Designing a minibinder against a putative nickel-responsive regulator

The target was the putative nickel-responsive regulator from a candidate division WOR-3 bacterium.

Target sequence: MKNRKQRVHAERFGVSFDFELLKAFDHEIGRAGYTCRSEALRDLVRRWLAERHLYRGRGSAVAALALVYEHDRRDVVRRLTRLGHEHYTEIISTLHIHLDPHHCLEVLLLRGPVRRIQALADRLSALKGVEQGSVSMIALGQIEPGLKEAG

Starting binder sequence: MVLDFKSVYEALLKLLETADAVYVDENGEEHEAKAEDAIEFFKLLYTEIAEFVKENAKSEEERKRLLEEVDKEYKEYIEKLKKAVEEYEKKR

Co-folded model of the target and the binder:
Amino acid sequence: MKNRKQRVHAERFGVSFDFELLKAFDHEIGRAGYTCRSEALRDLVRRWLAERHLYRGRGSAVAALALVYEHDRRDVVRRLTRLGHEHYTEIISTLHIHLDPHHCLEVLLLRGPVRRIQALADRLSALKGVEQGSVSMIALGQIEPGLKEAG
Amino acid sequence: MVLDFKSVYEALLKLLETADAVYVDENGEEHEAKAEDAIEFFKLLYTEIAEFVKENAKSEEERKRLLEEVDKEYKEYIEKLKKAVEEYEKKR
């Protein structure tokens, strides 16, 4: 049985982007100094995978989540309220800001099991009418620092 | 570790653009948010992260390295936030 790989191989695949997204992407990666889309995409994928590796472990984390939502959508408000109750033990503090007549910004400070914080973040990003802006998270414990990237 | 103090700072700046906000503190108490509560929230985030690193780092070397990284990011954005709140208060 042969070893898995002894040579560098590149796989090719196509992607399609909506026009406006691609224009913004090309503009920003040019400003960032990338020489081509492939270089930028590889870096983005590597960073995304590294972040997911941090979140796959067991253990605890501290996080801040920011999200914007349409507060006059009653289905969104109800779902956010339910999620807040389900995750009461992880929510340390909340700042709720009325941005304009139709939008609220909510900033949550969280501490607890990585899996519960990740589940909350995933459920929030899946809600229609919610735009999750950012996640700041530190996770320690059973996340292995030496786990290698595929590639 | 994924630290993004910049994005949290940018979200907190929105408190300075609105007339209507609510802060729920770490004791679960609700109150009308003031501009200085953005600073309080940011400090609480830092405190929670720093305490978490102290409790969970596997070695003294890891603890020191992580705290230095956290402190560097925090110091940059807390000073920007304080300045923004200070300028906001002058306009009131």

All structures and outcomes below were predicted computationally, and none was verified by measurement.

The first variant was p.Asp25Glu + p.Phe52Leu + p.Asn56Ser. Binder Phe52, on the second helix, had covered target Ser60 to Val62 and Ile138 to Leu140. Asn56 had touched target Leu140, and Asp25 very little. Predicted binding was far worse. Leu52 no longer reached target Ile138 or Ala139, and the binder shifted, perhaps because two smaller side chains supported this helix poorly.

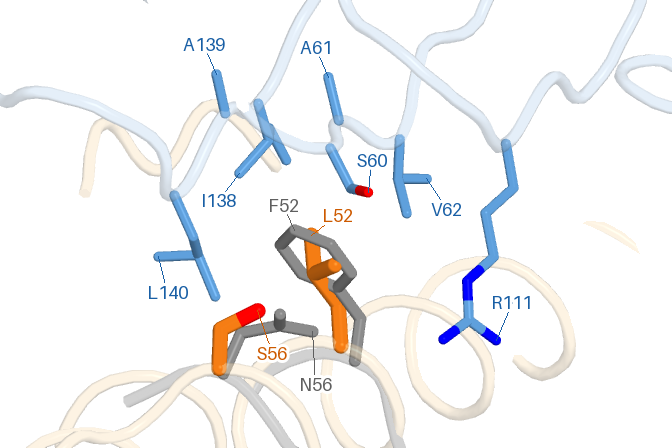
Changes p.Phe52Leu + p.Asn56Ser near target Val62, Ile138 and Leu140, with old side chains gray, new ones orange and target residues blue. The close-ups each come from a single predicted structure, whose polar contacts are dashed; the text counts only contacts that most of the models share.

Next came p.Val2Leu + p.Leu3Phe + p.Phe52Asn, again replacing that broadly packed ring. Binder Val2 had made a backbone hydrogen bond with target Met137, which Leu3 only grazed. The variant was predicted to bind better and became the best design so far. Phe3 lay against target Ser136, Met137 and Ile138, Leu2 touched target Ile138, and Asn52 hydrogen-bonded to the target's Ser60 backbone. Added N-terminal packing plausibly contributed.

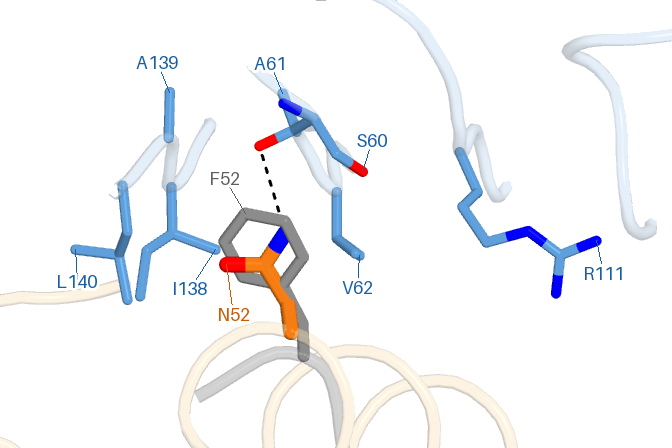
Change p.Phe52Asn beside target Ser60 and Val62.

In p.Asp4Gly + p.Leu45Phe + p.Asn56Ser, the replaced residues had contacted target Ser136, Leu109 and Leu140, respectively. The combination was predicted to be very damaging. Phe45 additionally reached target Val62 and Ala139, but the binder moved and its Phe3 lost its packing. Extra bulk or a looser loop may have displaced it.

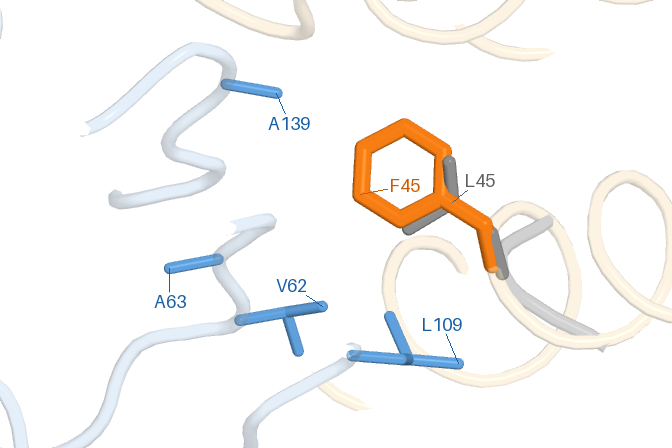
Change p.Leu45Phe near target Val62, Leu109 and Ala139, with the old binder superposed on the new pose.

Before p.Tyr23Ala + p.Val24Ala + p.Ile49Val, binder Tyr23 had rested on target Leu95, Val24 had hydrogen-bonded with target Ser93 and Thr94, and Ile49 had touched target Val62 and Ile138. This variant was predicted to bind worse. Ala24 kept the backbone bond to target Thr94, but packing thinned at all three positions. Alanine's low strand propensity may also have loosened the pairing.

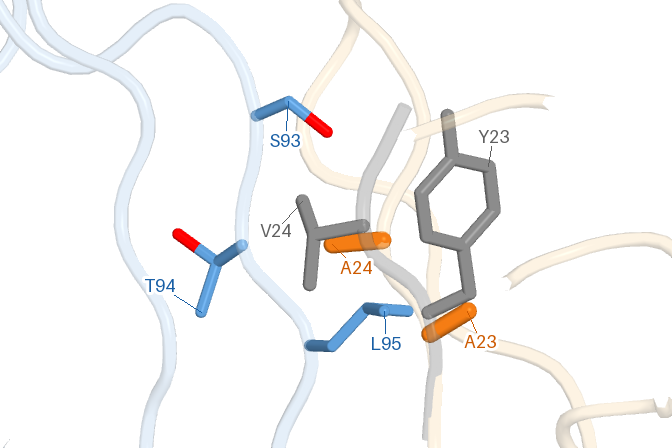
Changes p.Tyr23Ala + p.Val24Ala along target Ser93 to Leu95.

The variant p.Ala11Asn + p.Ala21Gly + p.Val24Thr revisited that strand. Binder Ala11 had made little contact, while Ala21 and Val24 had packed against target Ile97 and Thr94, respectively. Predicted to be advantageous, it became the best design so far. Asn11 hydrogen-bonded to target Ser134, and Thr24 added a bond to target Thr94 while preserving the backbone pairing. These polar matches probably outweighed the packing lost at Gly21.

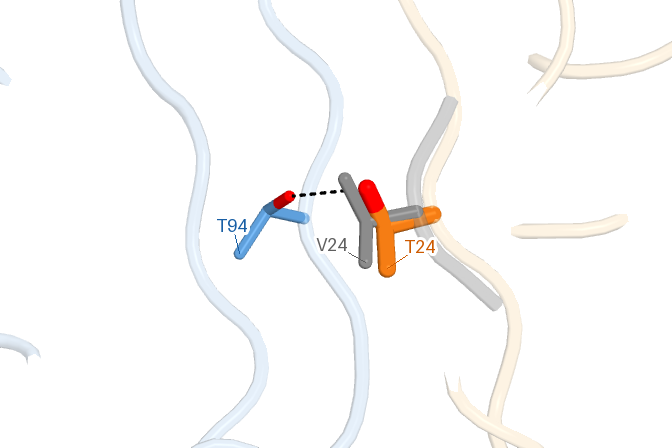
Change p.Val24Thr opposite target Thr94.

For p.Lys14Ala + p.Asp20Lys + p.Val22Gln, binder Lys14 had lain against target Leu99 and Leu105, while Asp20 and Val22 had paired with target His98 and His96. The changes were predicted to be tolerated but, offering no gain, were dropped. Ala14 touched target Ile97, and both backbone pairings survived, which may explain why losing Asp20's additional hydrogen bond mattered little.

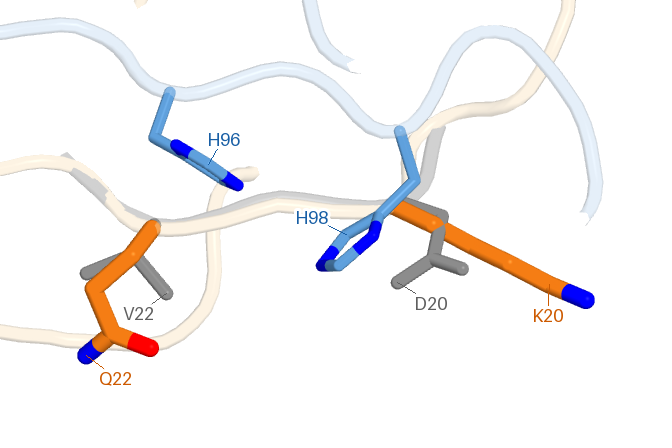
Changes p.Asp20Lys + p.Val22Gln beside target His96 and His98.

With p.Gly21Leu + p.Thr24Leu + p.Phe41Thr, the binder exchanged a lightly touching glycine, the threonine bonded to target Thr94, and a ring spanning target Ser93 to Leu95 and Val107 to Leu109. It was predicted to bind far worse. No reliable placement emerged, so the cause was uncertain, although a small polar residue at 41 would probably cover this largely hydrophobic patch poorly.

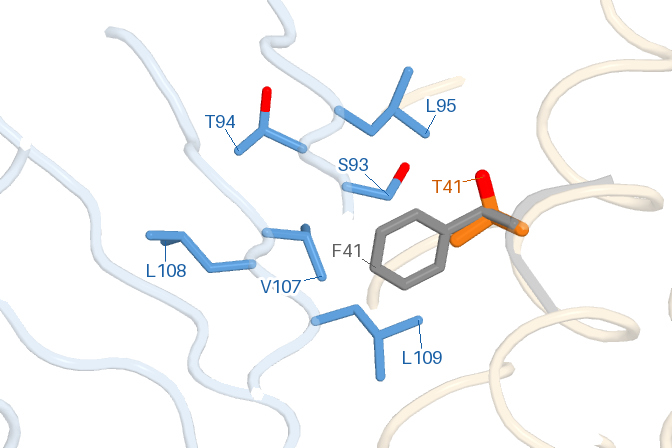
Change p.Phe41Thr near target Leu95, Val107 and Leu109, with the variant superposed on the earlier pose.

Another variant carried p.Leu15Ala + p.Asp20Asn + p.Leu66Ala. Binder Leu15 had touched target Leu95 and Ile97, Asp20 target His98, and Leu66 target Leu140. Predicted binding was essentially unchanged, and the variant was set aside. Ala15 still met target Ile97 and Asn20 kept the backbone pairing, suggesting that the trimmed contacts were dispensable.

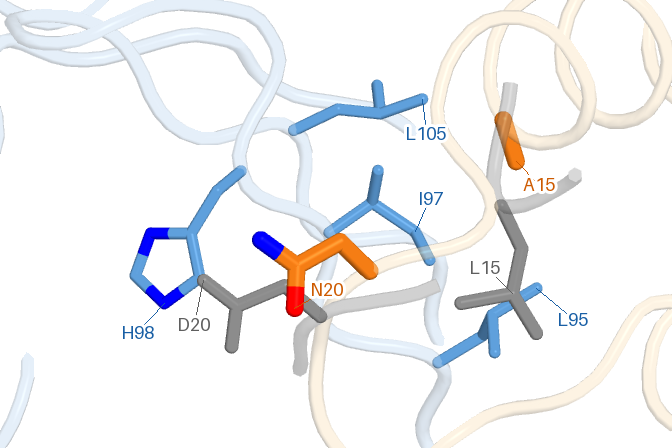
Changes p.Leu15Ala + p.Asp20Asn near target Leu95, Ile97 and His98.

In p.Leu2Ala + p.Leu45Ser + p.Asn52Arg, the outgoing leucines had touched target Ile138 and Leu109, respectively, and Asn52 had bonded to target Ser60. The set was predicted to be damaging. Arg52 sat close to target Arg111, and Ala2 made little contact. Charge repulsion and reduced hydrophobic burial were both plausible causes.

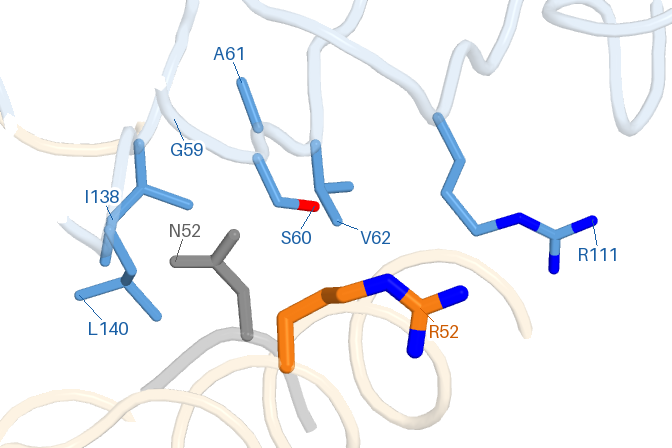
Change p.Asn52Arg near target Val62, Arg111 and Leu140.

Then came p.Asp4Glu + p.Leu12Lys + p.Val22Arg. Binder Asp4 and Leu12 had only brushed target Ser136 and Leu95, while Val22 had paired with target His96. The prediction was for much worse binding. The complex could not be modelled confidently, leaving no contacts to interpret. Lys12 might have disturbed the binder's own hydrophobic packing.

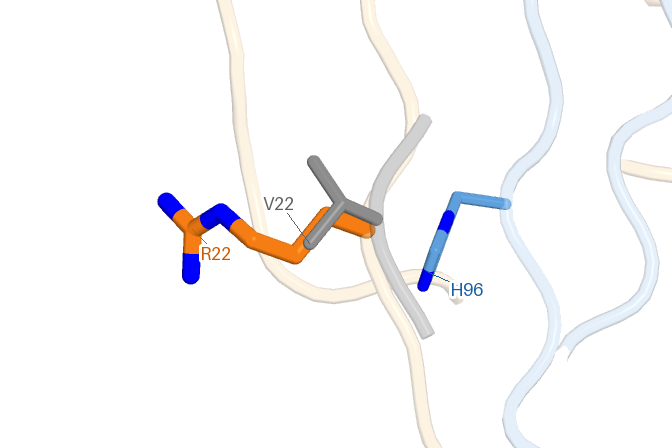
Change p.Val22Arg beside target His96, with the variant superposed on the earlier pose.

The changes p.Asp20Arg + p.Glu26Ala + p.Phe41Leu replaced a partner of target His98, a residue skimming target Ile92, and the ring covering the target's central strands. They were predicted to be neutral and were not kept. Arg20 retained the backbone pairing, while Leu41 touched only target Val107, now joined by binder Leu12. A smaller hydrophobic residue apparently sufficed at 41.

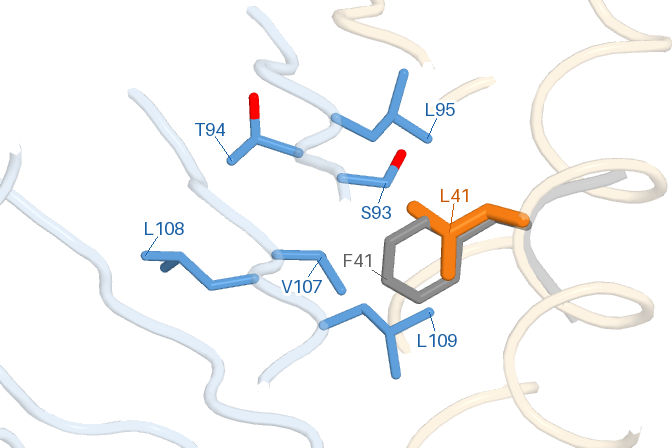
Change p.Phe41Leu over target Leu95, Val107 and Leu109.

Before p.Leu2Arg + p.Asp4Val + p.Glu26Gln, binder Leu2 had rested on target Ile138, and the other two residues had scarcely met the target. The variant was predicted to bind worse. Arg2 found no stable partner, and Val4 took over target Met137 and Ile138 from binder Phe3. Valine may have been a poor substitute for the ring.

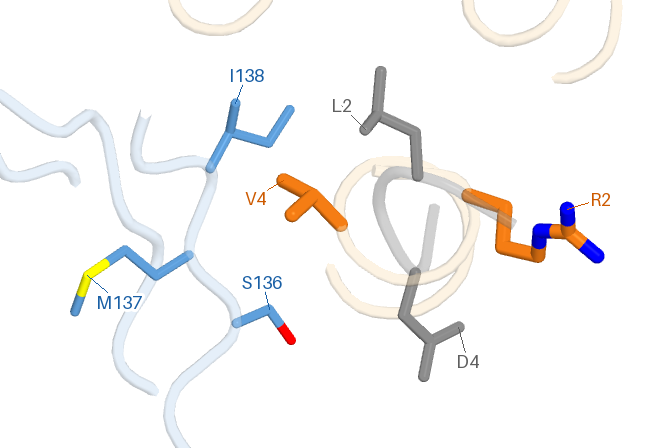
Changes p.Leu2Arg + p.Asp4Val along target Ser136 to Ile138.

The variant p.Phe3Val + p.Lys14Leu + p.Asn52Ala altered the binder's partners for target Ser136 to Ile138, Leu99 and Leu105, and Ser60 and Val62, respectively. Predicted binding worsened. Leu14 preserved its contacts, but Val3 reached only target Ile138, and Ala52 lost the hydrogen bond. New salt bridges from binder Glu51 and Glu55 to target Arg111 seemingly failed to compensate.

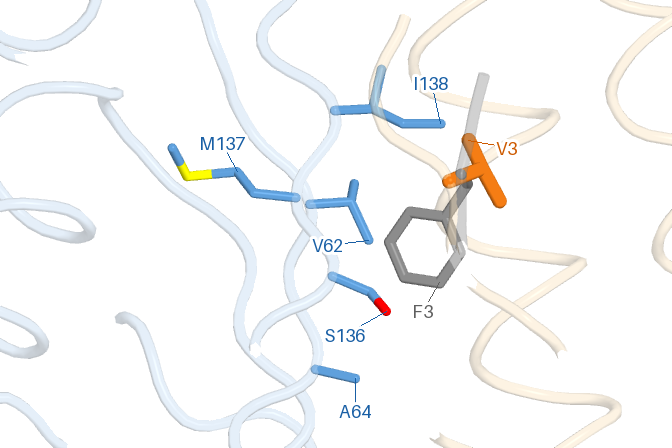
Change p.Phe3Val near target Ser136, Met137 and Ile138.

In p.Phe3Met + p.Asn52Arg + p.Val53Arg, the original residues had contacted target Ser136 to Ile138, Ser60 and Val62, and Leu140, respectively. This combination was predicted to be damaging. Neither Met3 nor Arg53 held a lasting contact, while Arg52 bonded to target Ser60 but lay against target Arg111. Lost hydrophobic packing probably contributed.

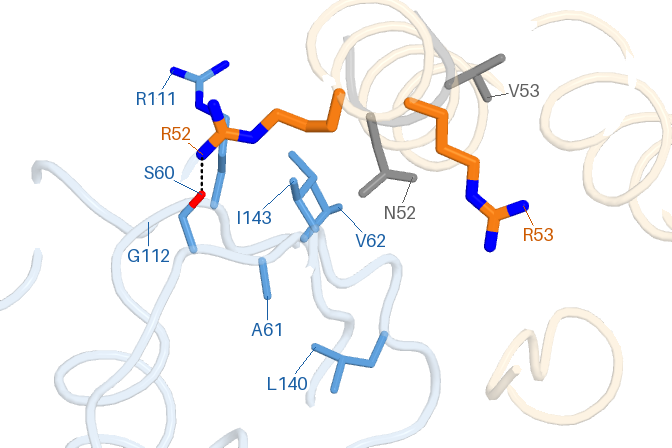
Changes p.Asn52Arg + p.Val53Arg near target Ser60, Arg111 and Leu140.

For p.Thr18Ala + p.Ile49Val + p.Asn52Tyr, binder Thr18 and Asn52 had bonded to the target backbone at His98 and Ser60, and Ile49 had touched target Val62 and Ile138. The variant was predicted to bind about equally well and was not adopted. Tyr52 packed broadly and bonded to the backbones of target Ser60 and Leu140, possibly offsetting the contacts lost at 18 and 49.

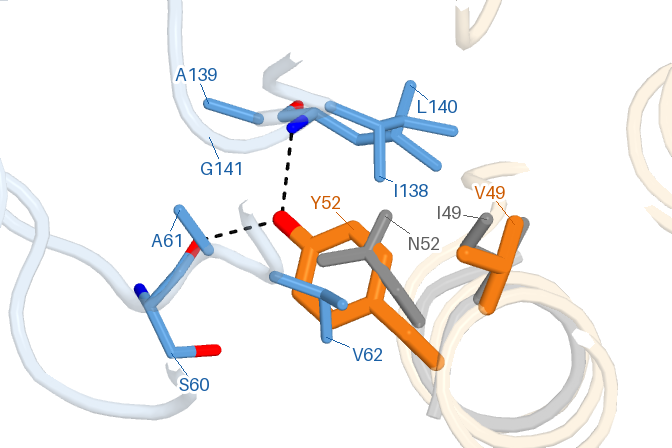
Changes p.Ile49Val + p.Asn52Tyr near target Ser60, Val62, Ile138 and Leu140.

The changes p.Val22Trp + p.Tyr23Ile + p.Asp25Tyr fell on the binder's strand, where Val22 had paired with target His96, Tyr23 had touched target Leu95, and Asp25 had made little contact. They were predicted to be tolerated without benefit and were left behind. Trp22 and Ile23 maintained the same contacts, suggesting that backbone pairing and hydrophobic cover mattered more than exact identity.

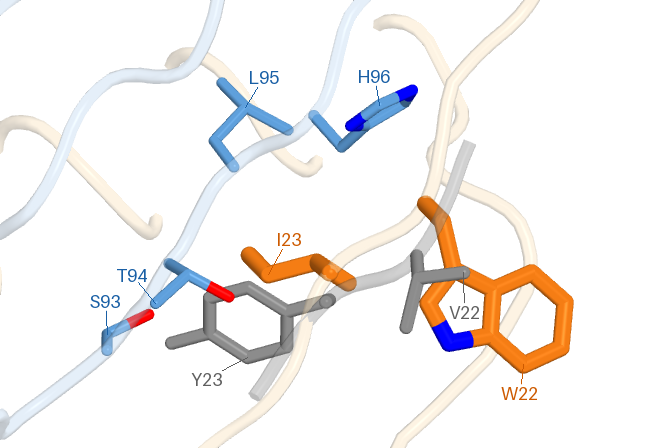
Changes p.Val22Trp + p.Tyr23Ile beside target Leu95 and His96.

In p.Phe3Tyr + p.Leu15Phe + p.Glu26Arg, binder Phe3 had covered target Ser136 to Ile138, Leu15 had met target Leu95 and Ile97, and Glu26 had grazed target Ile92. Worse binding was predicted. Phe15 kept both partners, but Tyr3 moved to target Leu140, and binder Leu2 left target Ile138. The added hydroxyl may not have suited the ring's former site.

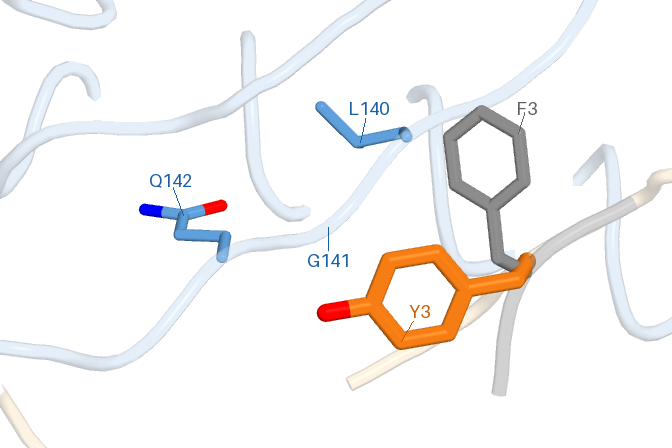
Change p.Phe3Tyr near target Leu140, with the old binder superposed on the new pose.

The best design overall came from the fifth variant and carried p.Val2Leu + p.Leu3Phe + p.Ala11Asn + p.Ala21Gly + p.Val24Thr + p.Phe52Asn. It was predicted to bind far better than the start, with a confidently modelled interface.

Final binder sequence: MLFDFKSVYENLLKLLETADGVYTDENGEEHEAKAEDAIEFFKLLYTEIAENVKENAKSEEERKRLLEEVDKEYKEYIEKLKKAVEEYEKKR

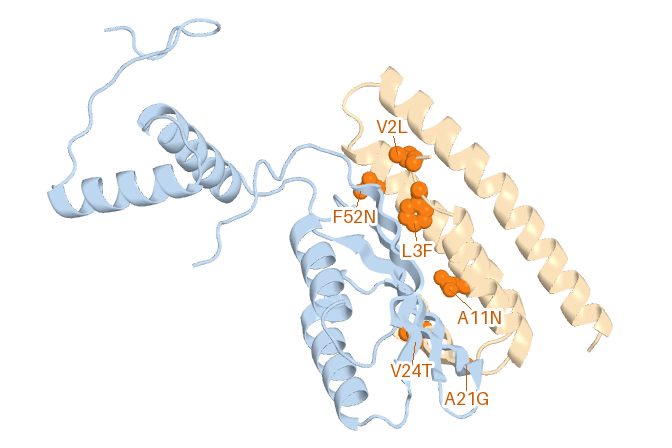
The final complex, with the target pale blue, the binder pale orange and side chains differing from the start as orange spheres.

Because changes always came in groups, each positional preference remained an inference. The predictions favored a binder that paired its residues 20 to 24 with target Ser93 to His98 and covered the neighboring sheet with hydrophobic side chains. Binder positions 20 and 22 paired through the backbone and accepted varied residues, while Thr24 and Asn11 supplied polar partners for target Thr94 and Ser134. For packing, the predictions favored Leu2 and Phe3 against target Ile138, phenylalanine or leucine at 41 over target Val107, and Leu45 against target Leu109. At binder position 52, asparagine or tyrosine could bond to the target's Ser60 backbone.

The predictions disfavored combinations that replaced binder Leu2, Phe3, Asp4 or Leu45, put small polar residues at 41 or 45, shortened Asn56 to serine, or placed alanine or leucine at 24. They also argued against lysine at binder position 12, and against arginine at 52, where it faced the positive charge of target Arg111.